Client: A tyrosine flanked by lysines sits on a strand of my target, a lipocalin-like domain-containing protein from Weeksellaceae.

The target sequence is: MKKITLIFLLITTLSMVTSCKKESTSNSSNQTEKTVSEKASDPTNYSTEYVLYNTEGKAVGGFDPKKHKILYNSQTYTAKEKEGKRKYYSNGTLTYEVKIKEDTYKLKNSSSKLLWKVKTYPDKIKISDNEENMNPFEIKNKNDTIEISKNGNILYSVKISGTDIFVNDKSKFKLSKAMDNYALGILSIEEIPMEQRLFLLMEYLYQNK

The starting minibinder, 65 residues long, is: SGRERRRRILRRFRERLKEQGEPNADEHYDRLFAVLLANPALTANEGASDAEDDAIVDAFLRAVQ

Modelled complex:
Amino acid sequence: MKKITLIFLLITTLSMVTSCKKESTSNSSNQTEKTVSEKASDPTNYSTEYVLYNTEGKAVGGFDPKKHKILYNSQTYTAKEKEGKRKYYSNGTLTYEVKIKEDTYKLKNSSSKLLWKVKTYPDKIKISDNEENMNPFEIKNKNDTIEISKNGNILYSVKISGTDIFVNDKSKFKLSKAMDNYALGILSIEEIPMEQRLFLLMEYLYQNK
Amino acid sequence: SGRERRRRILRRFRERLKEQGEPNADEHYDRLFAVLLANPALTANEGASDAEDDAIVDAFLRAVQ
């Protein structure tokens, strides 16, 4: 119990610090050497290269392929690399790992259980929840439309217009910065938890840069 | 290294499989990829011409048939 209690205290303190240093809208800062005013403070510690917004303009998460950094639900994930793997930590705790090969990568949870396996081809991406690549989602770019299918059925059609992302003809997301990559179709796959979609997309962008 | 050439050959092979409407194109692609990885000398010359790359692609297309 002692360690659990310490963790709770740390979390609470961190929250107080961030809101206090903000300089939060107001606040400075004080405590850390990082004193941009936060106030500045776009309140999103989303200093990541990309920020994803929902249709209401609220940040859903952030991802940074260059830094291997993800922000989601007030969690910050950063990576340590080790021989063919990238291990992601939040608050010092292992959360996910990515095992990497030339045309394949696997997202696993902290217990090394496979969550998703991504296989890349020059003209498509397959995502499956098993080692055998059975029944994958397939993401293909067909001219100006990204199609996601499974078992021969088109499930999602995605179009990118500047920073706007449309899924099945409805605005669903907006990016803080435009990108022209059909891997953005990963964001449409509702069967994948949003947090995991961010990991899969960021790793694709880094590995296929 | 031979990685760039391997990627180029695999891309051309993929394009040709699609043009011919080959069933199981993904499996054929994966097989060629495995062969090139197991035999790195086949693609070690990064300076090979397009014709040399096409010769490798054509040889594997014949093996698909």

How does the binder meet that tyrosine?

Consultant: Its first two helices lie against target Tyr121 and the neighboring Pro122. Binder aspartates face the target's Lys119, Lys124 and Lys126, while basic binder residues reach the target's loop residues Glu102 and Asp123. All structures and outcomes here are predictions, with no measured affinities behind them. Each design is compared with the parent, the best sequence so far.

Client: What does Asp26→Ile do?

Consultant: It ranks far worse. In the parent, Asp26 on binder helix 2 rests against target Tyr121 and forms salt bridges with Lys124 and Lys126. The variant has no reliable pose, but isoleucine cannot pair with lysines, which probably explains the loss.

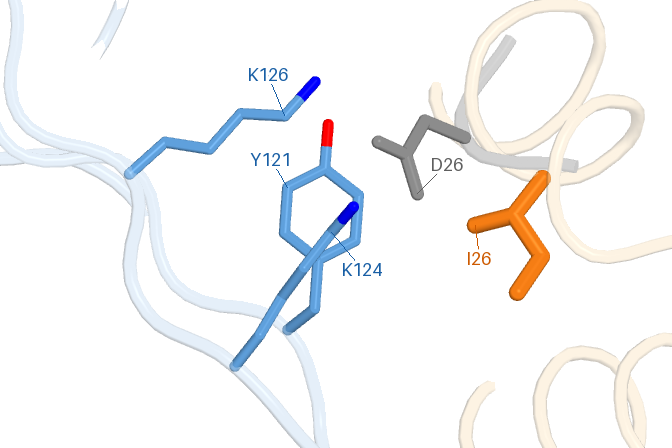
Asp26→Ile overlaid on the parent's pose near target Tyr121, Lys124 and Lys126, with the old side chain gray, the new one orange and target residues blue. These views use one predicted model apiece and draw its polar contacts as dashes; the text follows the consensus of the predictions, so the two can differ.

Client: And Asp26→Val/Tyr29→Arg?

Consultant: The calculation strongly disfavors it. Valine removes the same charge, and arginine replaces a helix 2 ring that lies against target Tyr121 and Pro122. The binder cannot be placed with confidence, and the effects of the edits cannot be separated.

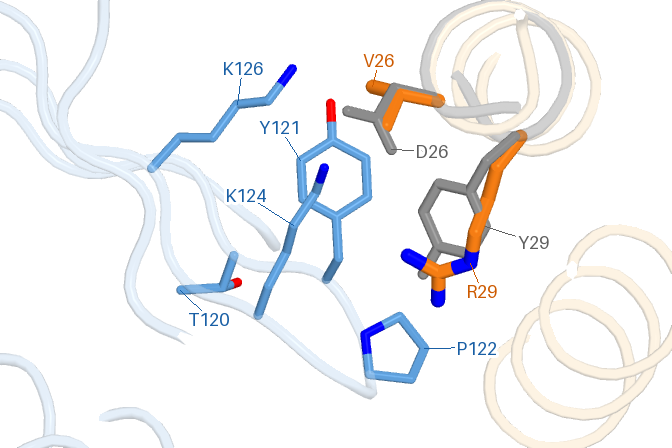
Asp26→Val/Tyr29→Arg overlaid on the parent's pose near target Tyr121, Pro122, Lys124 and Lys126.

Client: What about Phe60→Leu, in helix 4?

Consultant: It ranks about level, so the parent stays. The phenylalanine has no lasting target contact. Leucine reaches target Ile11 in a shifted pose, without apparent benefit.

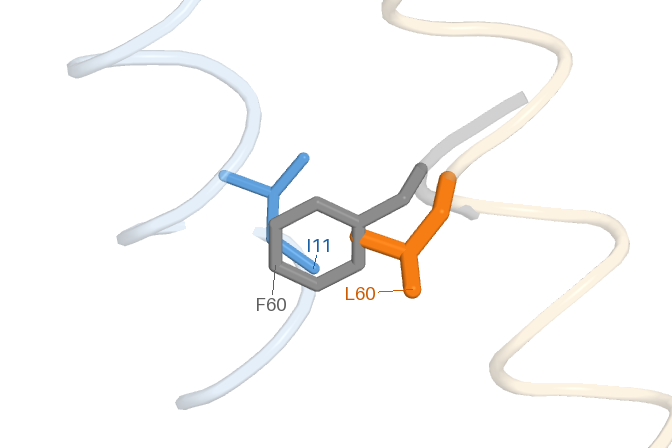
Phe60→Leu beside target Ile11, with the parent overlaid on the new pose.

Client: How does Ala41→Glu fare?

Consultant: The prediction is essentially unchanged. Neither side chain at this helix 3 position holds onto the target. Elsewhere, binder Asn39 and Ile56 pick up target Leu10 and Ile7 respectively, without lifting the ranking.

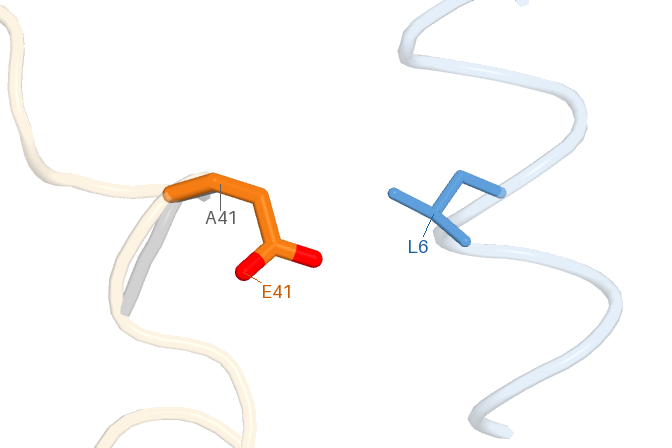
Ala41→Glu near target Leu6, with the parent overlaid on the new pose.

Client: And Arg11→Met, in helix 1?

Consultant: It comes out about even. The pose moves, but methionine leans on target Pro122 as arginine does, suggesting that this contact uses the side chain's carbons more than its charge.

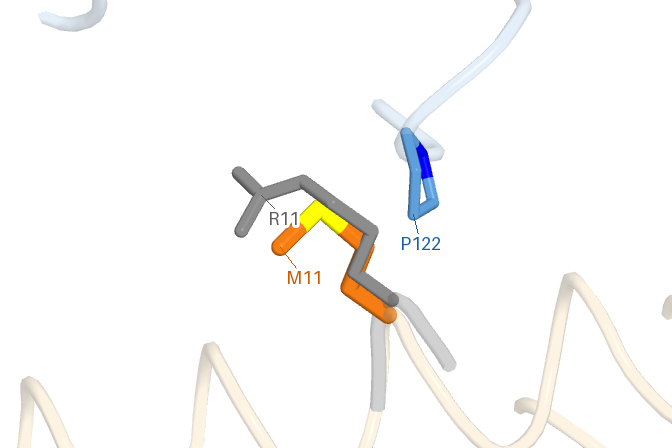
Arg11→Met beside target Pro122.

Client: What happens with Asp26→Tyr?

Consultant: The modelled interaction gets much weaker, and no dependable pose emerges. Tyrosine can hydrogen-bond, but it is bulky and neutral, so it is presumably a poor substitute for a compact carboxylate beside target Lys124 and Lys126.

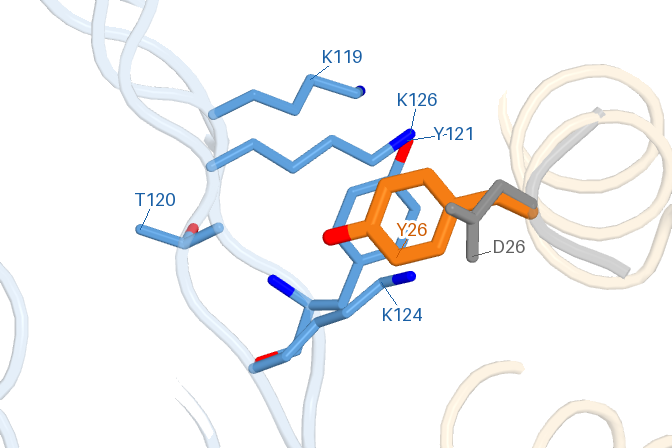
Asp26→Tyr overlaid on the parent's pose near target Lys119, Tyr121, Lys124 and Lys126.

Client: And Arg7→His/Asp26→Tyr?

Consultant: That falls far behind in the prediction. Besides losing Asp26, it replaces a helix 1 arginine paired with target Glu102, and its binding mode is uncertain. Asp26→Tyr is heavily disfavored alone, so this says little about histidine.

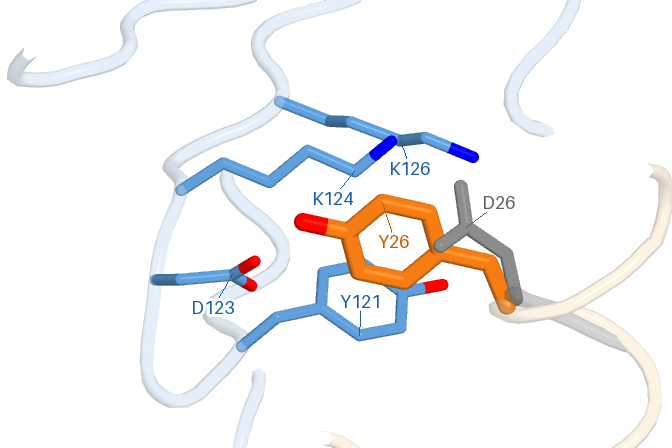
Asp26→Tyr from the paired edits, overlaid on the parent's pose near target Tyr121, Asp123, Lys124 and Lys126.

Client: How about Lys18→Gln?

Consultant: It ranks much like the parent. This helix 1 lysine's salt bridge with target Asp123 becomes a hydrogen bond as the pose adjusts. A neutral polar partner seems sufficient here.

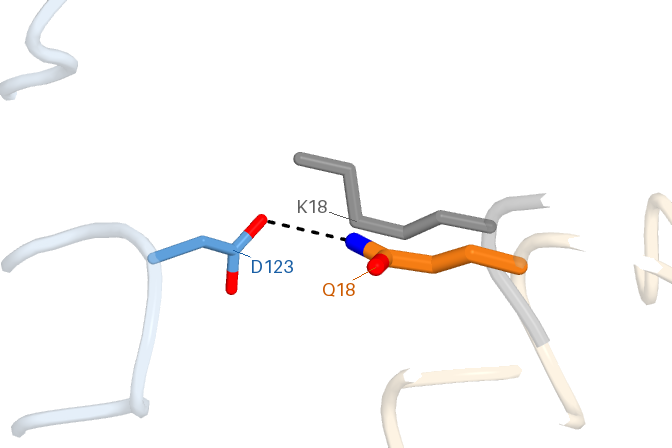
Lys18→Gln beside target Asp123.

Client: What of Arg14→Asn/Tyr29→Trp?

Consultant: The calculation has no real preference. Arg14, on binder helix 1, lies along target Tyr121, Pro122 and Asp123, forming a salt bridge with the last. In the shifted pose, asparagine keeps only Pro122, while tryptophan covers Tyr121 and Pro122 as Tyr29 does. The edits could be individually neutral or could offset each other.

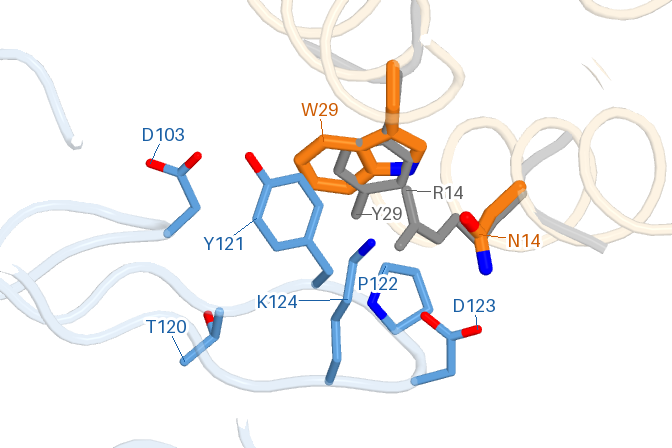
Arg14→Asn/Tyr29→Trp near target Tyr121, Pro122 and Asp123.

Client: And Asp30→Trp?

Consultant: It is predicted to weaken binding sharply. Asp30, on binder helix 2, pairs with target Lys119 and both touches and hydrogen-bonds to Tyr121. The variant gives no trustworthy pose. Losing those polar contacts while adding bulk probably outweighs any relief of repulsion from nearby target Asp103.

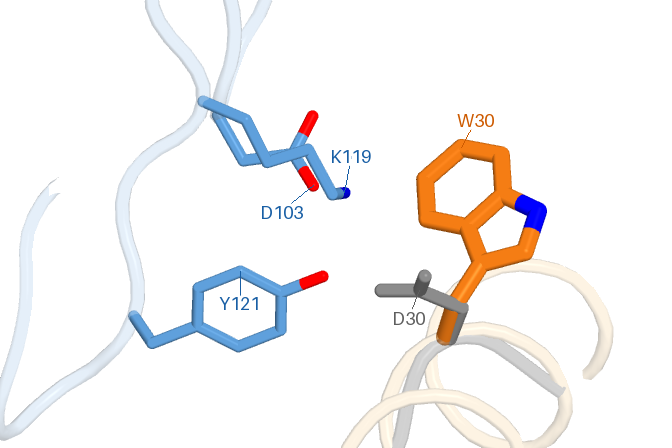
Asp30→Trp overlaid on the parent's pose near target Asp103, Lys119 and Tyr121.

Client: What does Phe60→Gln do?

Consultant: The ranking hardly moves. The pose changes, but neither residue makes a persistent target contact, which fits the result.

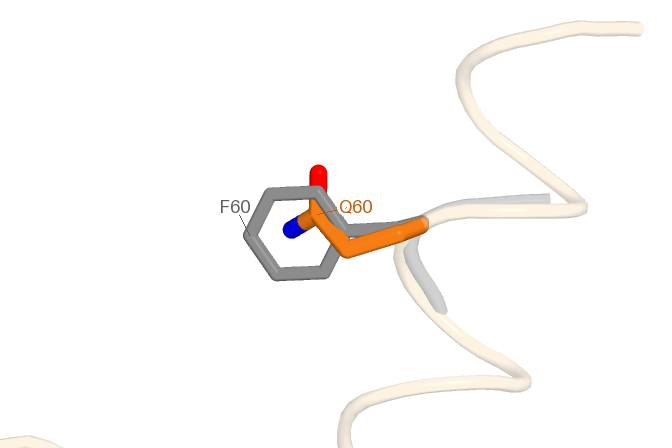
Phe60→Gln, with no target residue close enough to draw.

Client: And Arg7→Tyr?

Consultant: This one ranks worse. Tyrosine cannot reproduce the arginine's salt bridge with target Glu102. That is the likely cost, though the variant's pose is too uncertain to show new contacts.

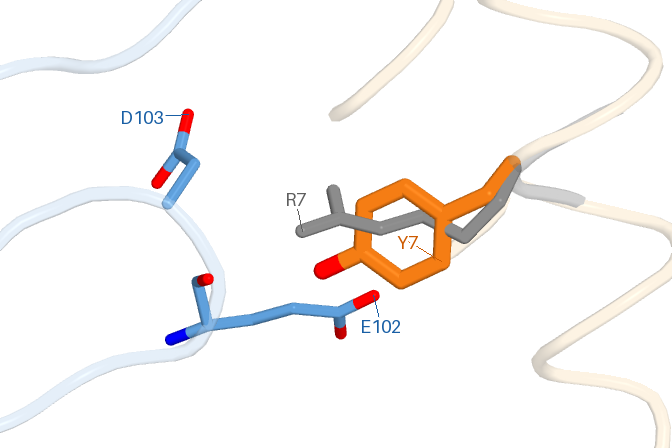
Arg7→Tyr overlaid on the parent's pose near target Glu102 and Asp103.

Client: How does Phe33→Arg compare?

Consultant: It roughly ties, so the starting sequence remains the parent. Phe33, on binder helix 2, sits against target Glu102 and Asp103. Arginine gains a salt bridge with Asp103 but approaches the positive target Lys119, and these effects may cancel. As the pose shifts, binder Leu37 gains packing against Glu102 and binder Arg3 loses it.

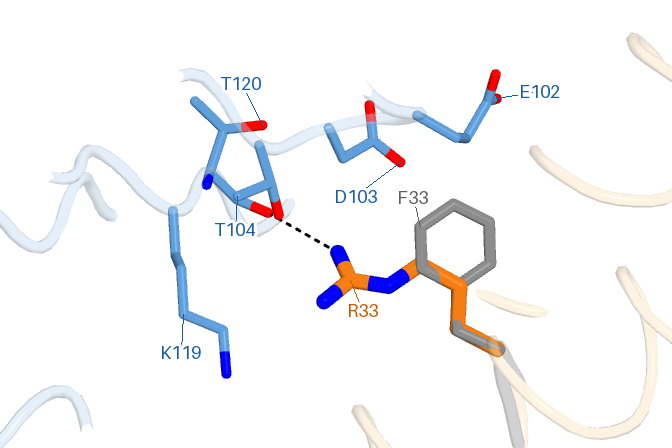
Phe33→Arg near target Glu102, Asp103 and Lys119, with the parent overlaid on the new pose.

Client: What about Arg14→Tyr/Phe33→Leu?

Consultant: It comes out far ahead in the prediction and becomes the parent. Tyr14 keeps the packing along target Tyr121, Pro122 and Asp123, trades the Asp123 salt bridge for a hydrogen bond, and removes a positive charge near target Lys124. Leu33 still meets target Glu102 and Asp103.

In the shifted pose, binder Arg3 leaves Glu102, binder Asp26 moves away from target Glu138, and binder Lys18 nears Lys124. A neutral ring may suit this loop better than arginine, but neither edit appears alone, so the credit belongs to the pair.

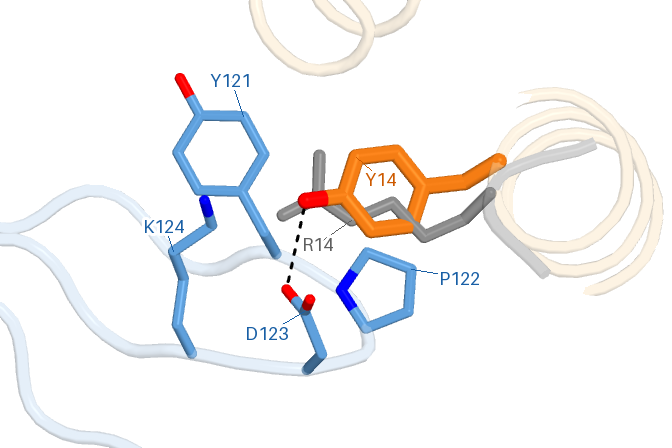
Arg14→Tyr beside target Tyr121, Pro122, Asp123 and Lys124.

Client: On that parent, what does Arg11→Tyr/Asp26→Gln do?

Consultant: It is heavily disfavored by the calculation. Tyr11 retains the contact with target Pro122. Gln26 touches target Tyr121 and Lys124 and hydrogen-bonds to Lys126, but the salt bridges vanish, and binder Tyr14 slips off Tyr121 as the pose moves. The lost charge is the likeliest cause given the other position 26 variants, although Tyr11 may contribute.

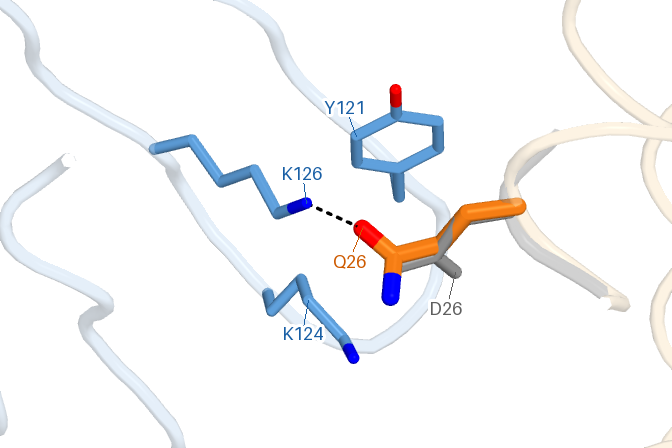
Asp26→Gln near target Tyr121, Lys124 and Lys126, with the parent overlaid on the new pose.

Client: And Phe60→Leu in this background?

Consultant: The modelled interaction gets stronger, and the edit is carried forward. Leucine settles against Leu10 on a target helix, whereas phenylalanine has no stable partner. With the shift in pose, binder Arg7 gains packing and a salt bridge with target Glu102, binder Tyr29 reaches Asp103, and binder Arg11 leaves Pro122. The same edit is neutral in the starting sequence, so its value seems to depend on the accompanying residues and pose.

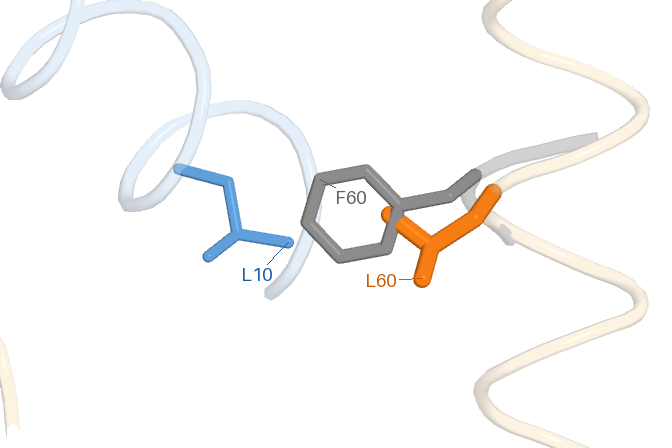
Phe60→Leu beside target Leu10, with the previous parent overlaid on the new pose.

Client: How does Arg31→Trp fare?

Consultant: It ranks about the same and is not kept. Arg31, on binder helix 2, rests on target Leu14, while tryptophan finds no regular contact. In the altered pose, binder Ile56 takes up Leu14, perhaps compensating, and binder Val35 loses target Leu10.

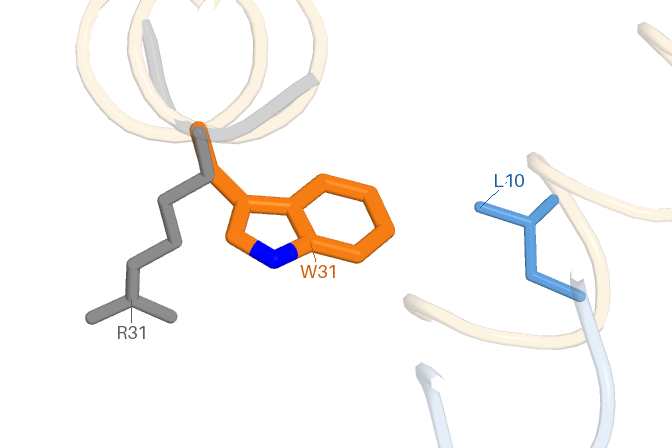
Arg31→Trp near target Leu10, with the parent overlaid on the new pose.

Client: And Ala59→Glu?

Consultant: Predicted binding stays about level, and the parent stands. This helix 4 alanine only grazes target Ile7, and glutamate makes no sustained contact, so little appears to be at stake.

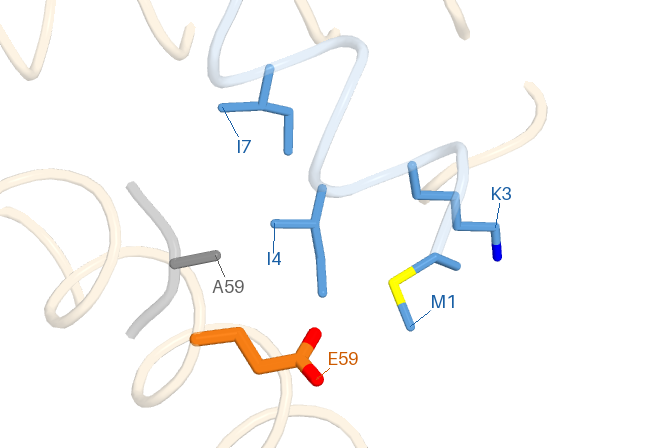
Ala59→Glu near target Met1, Lys3, Ile4 and Ile7.

Client: Which design is best overall?

Consultant: The one carrying Arg14→Tyr/Phe33→Leu/Phe60→Leu, which ranks far better than the start and has a confidently predicted interface.

Its sequence is: SGRERRRRILRRFYERLKEQGEPNADEHYDRLLAVLLANPALTANEGASDAEDDAIVDALLRAVQ

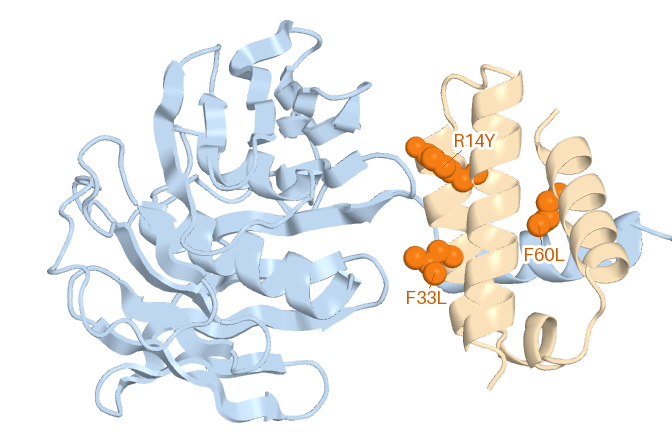
The whole final complex, with the target pale blue, the binder pale orange and the side chains that differ from the start as orange spheres.

Client: So what does this target want from a binder?

Consultant: The predictions favor small acidic side chains beside target Tyr121: binder Asp26 facing Lys124 and Lys126, and binder Asp30 facing Lys119. Every design replacing either ranks far worse, so avoid hydrophobic or aromatic residues there, and probably a neutral amide at 26. The target's acidic Glu102 and Asp103 loop appears to want positive charge, with arginine favored over tyrosine at binder position 7.

Around those charges, the favored design lays binder Tyr14 and Tyr29 against target Tyr121 and Pro122, with Tyr14 supported only in combination with Leu33. In that background, leucine is preferred at binder position 60, joining Val35 and Leu42 on the target's hydrophobic Leu10. Binder positions 11, 18, 31, 41 and 59 tolerate their single edits, but show no predicted gain from them.